# Fitting a minibinder to a helical face of an acetyltransferase

An exposed helix is an awkward thing to grip. On the target, ribosomal-protein-alanine acetyltransferase from Labrys, the site is a helical face of alanine, valine and phenylalanine that runs into asparagine, arginine and a loop. The chemical problem is to cover nonpolar surface while leaving the neighbouring polar groups with partners, whether protein or water.

Target sequence: MDICIRKAEGEKDLSFMLGLGRRLAAVIETGLHEPAEIQAFQDAFSAVNLRNPAAGSLSLIAEDSVGIGHGFLHALPGADGITGRTIGYVALLAVTEEAEGTGVAKRLLASAEDWAREQGYAALSLDVFASNHRGRLFYERNGFATETLRLVKKL

Starting binder, 93 residues: SRRQREAEQIFRDAFALMELLDGGSEDFERMERLANRIFDGLLRLRGDAREEILRLRRALEEARDDPPAFRQAVYDLLRFVFGDFIRIRLGEN

Modelled complex:
């Protein structure tokens, strides 16, 4: 797949990112929540990050040679929970079903790493749900290590 | 528990506020009332994030007469509520 990575701009890109971002809910399972609750959370999380991005944030589109979008990434400045130092945080990374296994997600992630280095951040961080097995494997293969685990016991 | 009920109320208010924003509401008084209720709940539940919560509240107050800035301040609050990775890490006291 022949892909170009560019900064997101305009309403068409926003609609693409919001629409594709809905797929992220499909891999979330917590044992405590109904699918509709998970979808509502994912949609709200995407909207607050993408409609009015935080200062210094980055939105990237992966598109093919004919201008069709196949993925996006949204990252923003965050703070290391231990030291308060500014680090890069990947809030959203999604690819189309067609682009799965084609290297699009890896290229988007590599671009976010370059952005974080350009900003002088010592790390790039993210959160991934335990049930998102494909995402967890992908991040491990791309050099991410688990820092913390959030455990939940249903009573 | 009281802590659980307060957290649930914060999320209900946040979803209501998000619906107003998505609908293009200009009812800034209602949005401010919801935001202030969220701030009060956050201050009770997230003493570890007190300075950031107060910063967000000040930004909203300073933006009251500036609709674009007010909407930005509401989005900043909602981003904090809906899972800013910093809040999630610190909120697991």
């Amino acid at each position: 797949m022949d892909i170009c990575i560019r900064k997101a701009e305009g309403e068409k890109d926003l609609s693409f990112m919001l629409g594709l971002g809905r797929r992220l809910a499909a891999v979330i399972e917590t044992g405590l929540h109904e699918p509709a609750e998970i979808q509502a959370f994912q949609d709200a999380f995407s909207a607050v990050n993408l409609r009015n991005p935080a200062a210094g944030s980055l939105s990237l589109i992966a598109e093919d040679s004919v201008g069709i979008g196949h993925g996006f990434l949204h990252a923003l400045p965050g703070a290391d929970g231990i030291t308060g130092r500014t680090i890069g945080y990947v809030a959203l990374l999604a690819v189309t079903e067609e682009a799965e296994g084609t290297g699009v997600a890896k290229r988007l992630l590599a671009s976010a790493e370059d952005w974080a280095r350009e900003q002088g951040y010592a790390a790039l961080s993210l959160d991934v749900f335990a049930s998102n097995h494909r995402g967890r494997l992908f991040y491990e293969r791309n050099g991410f290590a688990t820092e913390t685990l959030r455990l939940v016991k249903k009573l | 528990s009281r802590r659980q009920r307060e957290a649930e109320q914060i999320f209900r208010d946040a979803f209501a506020l998000m619906e107003l924003l998505d609908g293009g509401s200009e009812d800034f008084e209602r949005m401010e009332r919801l935001a202030n209720r969220i701030f009060d709940g956050l201050l009770r539940l997230r003493g570890d994030a007190r300075e950031e919560i107060l910063r967000l509240r000040r930004a909203l107050e300073e933006a009251r007469d500036d609709p674009p800035a007010f909407r930005q301040a509401v989005y900043d609050l909602l981003r904090f509520v809906f899972g800013d990775f910093i809040r999630i890490r610190l909120g697991e006291n």

Every statement about binding here traces back to a prediction, and the structures are likewise computed, not measured. Each trial makes one or more swaps in the parent, meaning the best design so far, and is judged against it.

## Helices 1 and 4 against the target helix

Trial 1 makes the swap F15N, and predicted binding is reduced. In the parent, Phe15 on binder helix 1 lies against target Ala40 and Ala44, whose small side chains leave room for a flat ring. With asparagine, the model cannot place the binder reliably, so there are no new contacts to read. A short, polar amide is probably poor cover for these methyl groups.

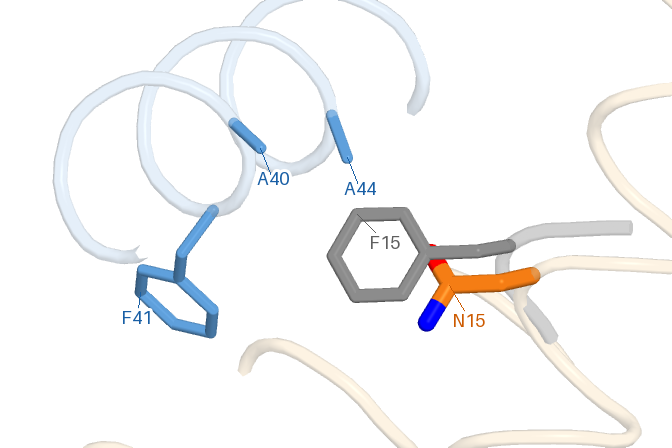
F15N beside target Ala40, Phe41 and Ala44, with the old side chain in gray, the new one in orange and target residues in blue. Each close-up shows one of several predicted models, with close polar atoms joined by dashes; a bond that most other predictions lack is treated as absent in the text.

In trial 2, Q72L comes out behind in the prediction. Gln72, on binder helix 4, hydrogen-bonds to Asn52 in the loop that follows the target helix. Leucine is similar in size, but its side chain cannot form hydrogen bonds, which may matter at this polar edge. The variant yields no dependable docking geometry against which to check that idea.

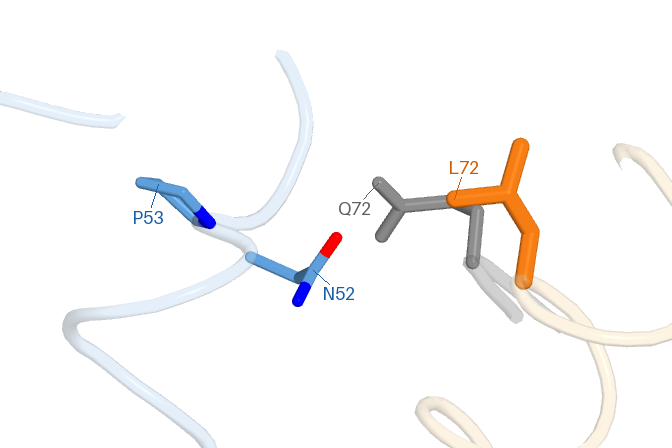
Q72L next to target Asn52 and Pro53.

Trial 3, F82A, is predicted to be deleterious. Binder Phe82 reaches from helix 4 onto target Ala44 and Val48, a turn apart on the nonpolar face. Cutting the ring back to a methyl group leaves the binder's placement uncertain, presumably because alanine cannot span the gap between the helices.

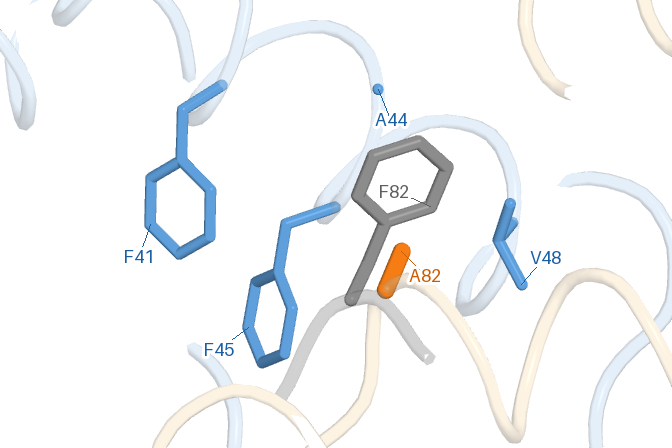
F82A with target Phe41, Ala44, Phe45 and Val48.

Trial 4 tests F82Q at the same position and scores below the parent. Again no trustworthy complex emerges. Glutamine restores some of the reach that alanine lacks, but would offer a polar amide to target Ala44 and Val48. Together the two swaps suggest that this position needs both bulk and hydrophobic character. The starting design remains the parent.

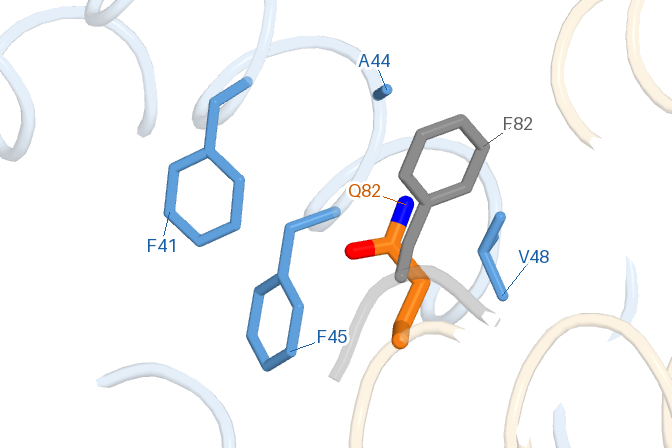
F82Q facing target Phe41, Ala44, Phe45 and Val48.

## The end of helix 4 and the following loop

Trial 5 combines F85A/I88G, and predicted binding is improved. Neither binder Phe85, late in helix 4, nor Ile88, in the loop beyond, has a consistent target contact in the parent. Afterwards Ala85 just grazes target Phe41, and Gly88 grazes target Arg150. The binder also shifts, bringing its Phe82 against target Phe41.

Removing bulk may let the helix settle into a better position, although the effects of the two swaps cannot be separated. Both are carried forward.

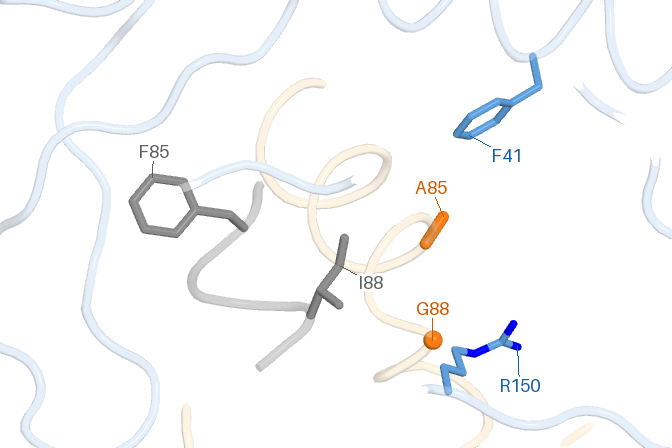
F85A/I88G near target Phe41 and Arg150, with the old binder laid onto the new pose.

R89S, in trial 6, is predicted to be neutral. This binder loop position makes no lasting contact with the target as either arginine or serine, which probably explains why losing a long, charged side chain matters so little. The parent keeps Arg89.

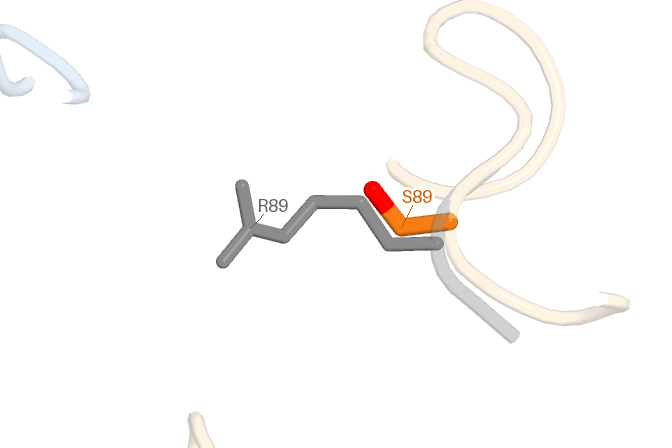
R89S, with no target residue close enough to be drawn.

## Around target Val48 and Asn52

Trial 7 pairs M18Y/Q72K and leaves predicted binding essentially unchanged. On helix 1, binder Met18 rests on target Ala47 and Val48, whereas Tyr18 covers Ala44 and Ala47. Binder Lys72 lies against target Asn52 without the hydrogen bond that glutamine makes. The binder moves as well, so that its Phe11 meets target Phe41 and its Ile86 meets target Phe129. Gains and losses may cancel, or both swaps may matter little. Neither is kept.

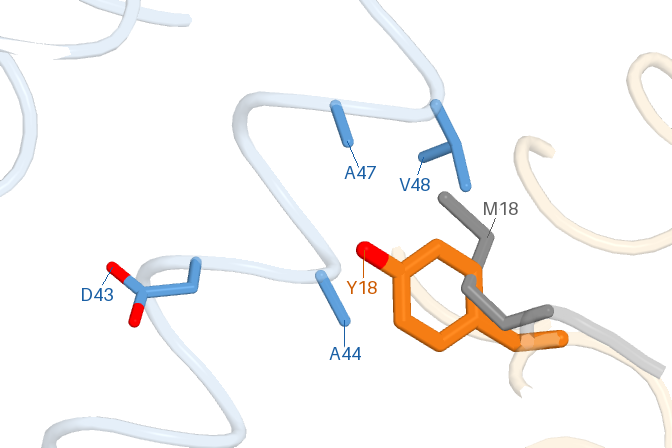
M18Y with target Asp43, Ala44, Ala47 and Val48.

In trial 8, Y75A comes out ahead in the prediction. Tyr75 on binder helix 4 spreads over target Val48, Arg51 and Asn52, while Ala75 touches only Asn52. The binder repositions, losing both the hydrogen bond from its Gln72 to target Asn52 and the contact between its Phe82 and target Val48.

These losses do not explain the improvement. One possibility is that the large tyrosine holds the helices in a less favorable arrangement. Ala75 becomes part of the parent.

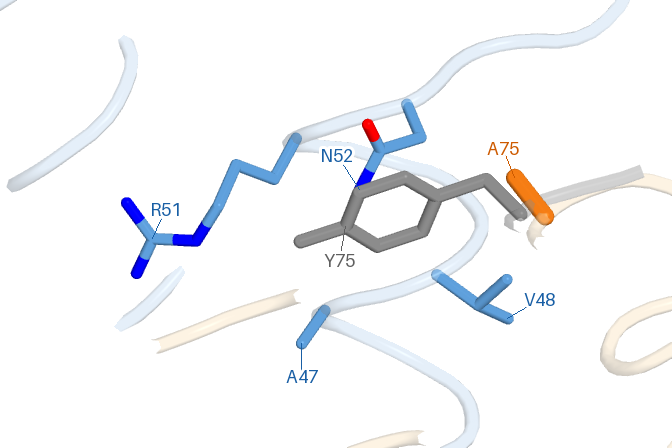
Y75A beside target Ala47, Val48, Arg51 and Asn52.

## Along the contact face of helix 4

Trial 9, I86W, scores below the parent. Binder Ile86 now sits against target Phe41, Phe45 and Asp127. Tryptophan keeps those neighbours and also reaches target Ile28 and Phe129, but the salt bridge between binder Arg87 and target Asp127 disappears. The larger ring seems to gain nonpolar contact at the expense of a more useful charge pair, and Ile86 stays.

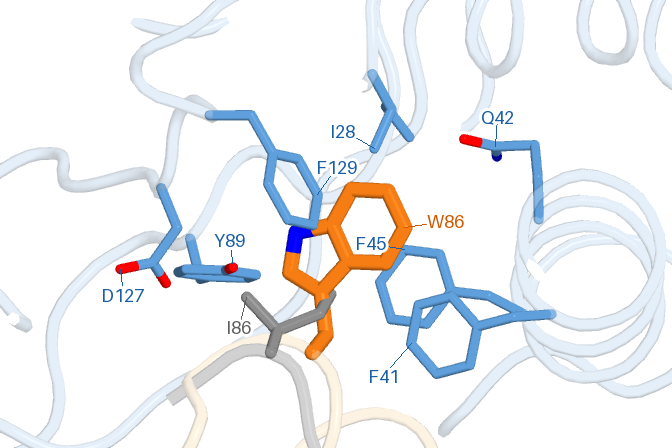
I86W among target Ile28, Phe41, Phe45, Asp127 and Phe129.

With R79Q in trial 10, predicted binding is sharply reduced. Binder Arg79 hydrogen-bonds to the backbone of target Val48 and Asn52, and lies along Val48, Asn49 and Ala54. Glutamine retains the backbone bonds and the Val48 contact, but no longer packs against Asn49 or Ala54.

Hydrogen bonding alone therefore appears insufficient. Arginine's length probably matters, and its positive charge may suit the carbonyl oxygens exposed where the target helix ends. The swap is dropped.

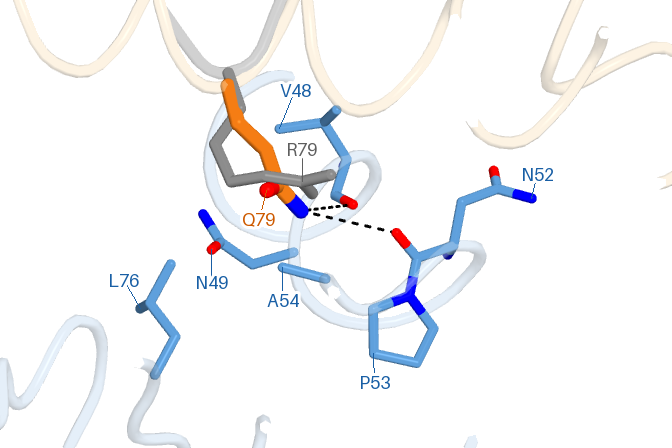
R79Q with target Val48, Asn49, Asn52 and Ala54.

Trial 11 introduces G83F/G88D, a pair predicted to be deleterious. Binder Gly83 only brushes target Phe45, while Phe83 presses against it and reaches the target strand residues Leu76 and Tyr89. In the binder loop, Asp88 stays at the fringe of target Arg150, as glycine does, with no salt bridge.

The added contacts do not account for the decline. The ring may be too large, or the loop may need glycine's flexibility, and this trial cannot tell which swap is responsible. Neither is retained.

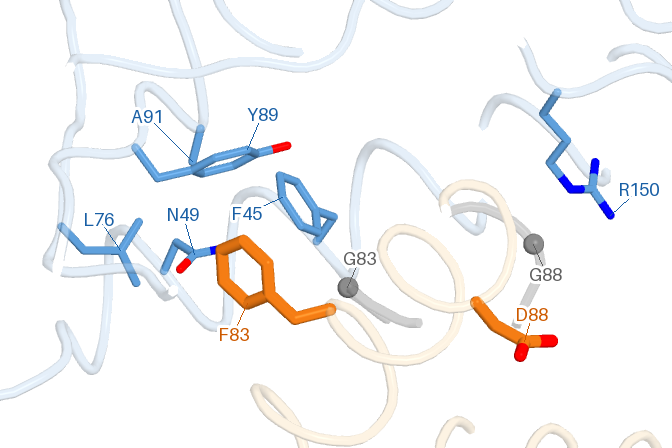
G83F/G88D with target Phe45, Leu76, Tyr89 and Arg150.

## The nonpolar centre and its loop border

Trial 12, M18F, is predicted to be beneficial. Binder Met18 touches target Ala47 and Val48, and phenylalanine keeps both while extending to Ala44. Helix 4 gains too: binder Gln72 bonds to the backbone of target Asn52, Leu78 meets target Val48, and Phe82 meets target Phe45.

A rigid, flat ring plausibly covers this alanine-rich patch better than flexible methionine does. The neutral result with tyrosine in trial 7 is not a clean comparison, since that variant also carries Q72K and comes from an earlier parent. Phe18 is carried forward.

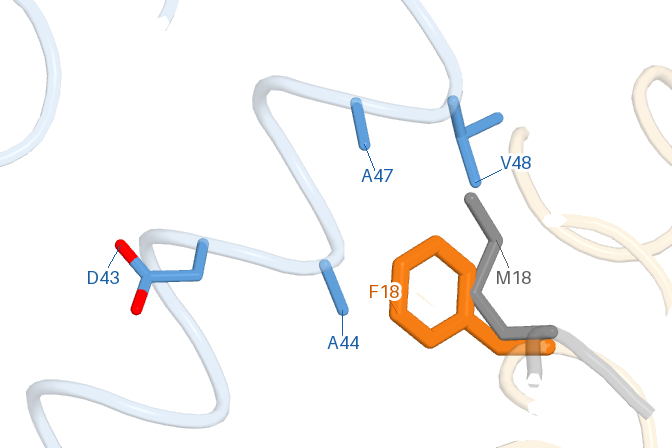
M18F against target Asp43, Ala44, Ala47 and Val48.

In trial 13, Q72Y falls behind in the prediction. The parent's Gln72 hydrogen-bonds to the backbone of target Asn52 and Pro53, whereas tyrosine bonds farther along the loop, to the backbone of Ala55. Read alongside Q72L, this suggests that glutamine's reach and amide group match the near part of the loop, and that a bond elsewhere is not an equal substitute. Gln72 remains.

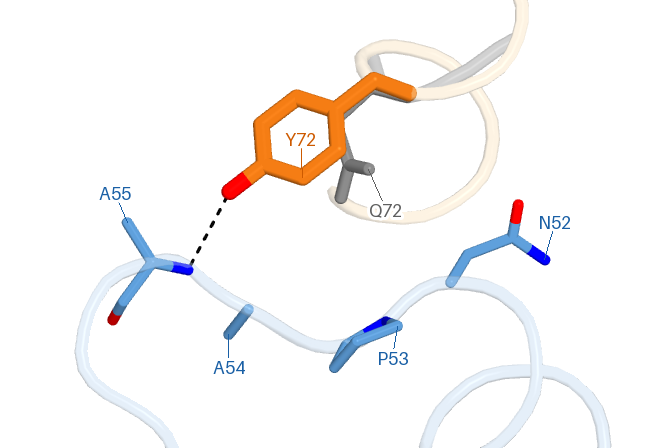
Q72Y beside target Asn52, Pro53, Ala54 and Ala55.

Trial 14 makes L78F and scores far below the parent. On binder helix 4, Leu78 contacts target Val48, and Phe78 adds Ala44. However, binder Phe82, a turn along, loses its packing on target Ala44, Phe45 and Val48. The new ring apparently displaces a neighbour whose importance trials 3 and 4 already suggest. The parent keeps leucine.

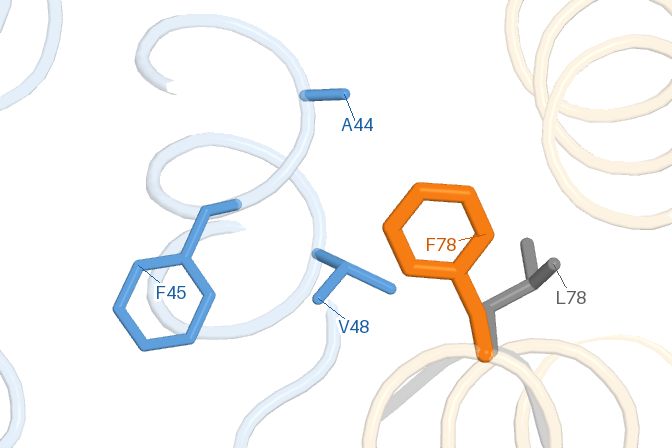
L78F with target Ala44, Phe45 and Val48.

For G83I, in trial 15, predicted binding is improved. Binder Gly83 has no persistent target contact in this parent, while isoleucine reaches target Phe45 and Tyr89. It likely fills an empty space beside these aromatic rings, and replacing glycine may also steady helix 4. A branched aliphatic group could fit here better than the phenylalanine of trial 11, though the accompanying G88D and the different parent leave that open. Ile83 joins the parent.

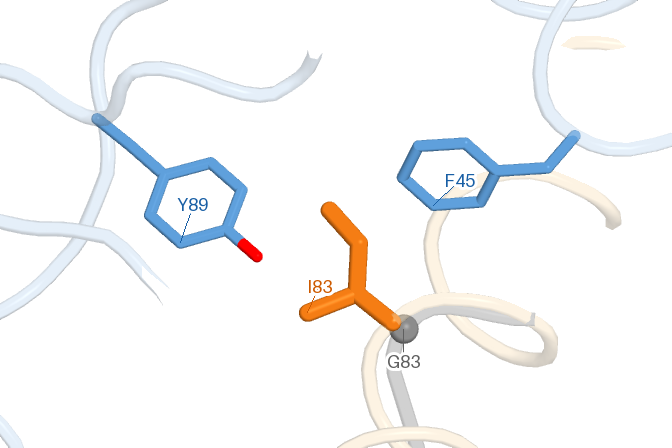
G83I next to target Phe45 and Tyr89.

## Where the target helix turns into a loop

Trial 16, R79E, is predicted to be strongly deleterious. In this parent, binder Arg79 hydrogen-bonds to target Asn49 as well as to the backbone of Val48 and Asn52. Glutamate loses all these bonds and simply rests against target Asn49 and Leu76. A carboxylate cannot donate hydrogen bonds to carbonyl oxygens and is probably repelled by them. With both a neutral and an acidic replacement far behind, the position appears to need a long, positively charged donor. Arg79 stays.

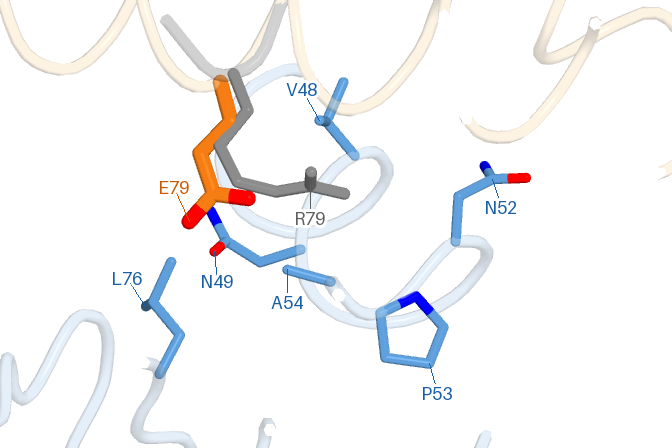
R79E among target Val48, Asn49, Asn52, Ala54 and Leu76.

In trial 17, D76Y comes out far behind in the prediction. Asp76 on binder helix 4 only skims target Ala54. Tyrosine packs against that residue and bonds to the backbone of target Ala55, while binder Gln72 loses its bond to the backbone of target Asn52. As in trial 13, a tyrosine reaching Ala55 coincides with a lost bond at Asn52. Bulk may disturb the fit along this loop, although the contacts do not fully explain so large a drop. The swap is not kept.

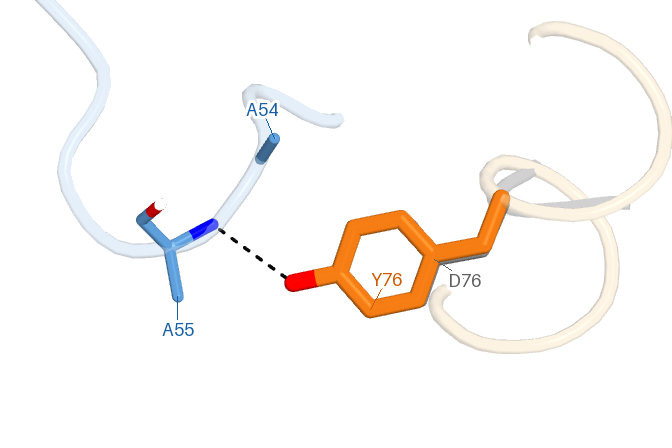
D76Y beside target Ala54 and Ala55.

## The assembled interface

The best design overall is the one from trial 15, carrying M18F/Y75A/G83I/F85A/I88G. It ranks far above the start in predicted binding, and its interface is modelled with confidence.

Final sequence: SRRQREAEQIFRDAFALFELLDGGSEDFERMERLANRIFDGLLRLRGDAREEILRLRRALEEARDDPPAFRQAVADLLRFVFIDAIRGRLGEN

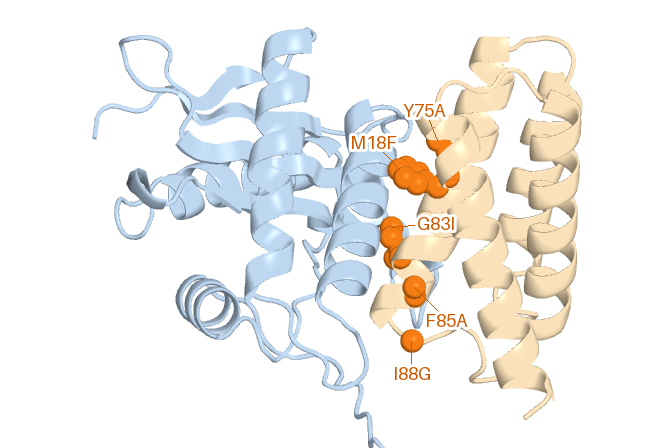
The whole final complex, with the target in pale blue, the binder in pale orange and the side chains that differ from the start as orange spheres.

The predictions favor a binder that covers the target helix with well-fitted nonpolar side chains. From helix 1, Phe11 and Phe15 meet target Phe41, Phe15 also covers Ala40, and Phe18 spans target Ala44, Ala47 and Val48. From helix 4, Phe82 lies across target Phe41, Ala44, Phe45 and Val48. Around that ring, medium-sized aliphatic residues are favored: Leu78, Ile83 and Ile86. Small residues are preferred at binder position 75 and, as a pair, at 85 and 88.

At the polar border, the predictions strongly favor binder Arg79 against the end of the target helix, with Gln72 bonding to the adjacent loop backbone. Salt bridges flank the modelled interface, from binder Asp22 to target Arg51 and from binder Arg87 to target Asp127, though neither is tested by a direct swap.

The predictions disfavor asparagine at binder position 15, small or polar residues at 82, and shorter neutral or acidic residues at 79. They also disfavor aromatic rings at 72, 76, 78 and 86, each of which gains a new contact while costing an existing one. Added bulk fares best in these models where it fills free space and leaves the neighbouring packing, hydrogen bonds and charge pairs intact.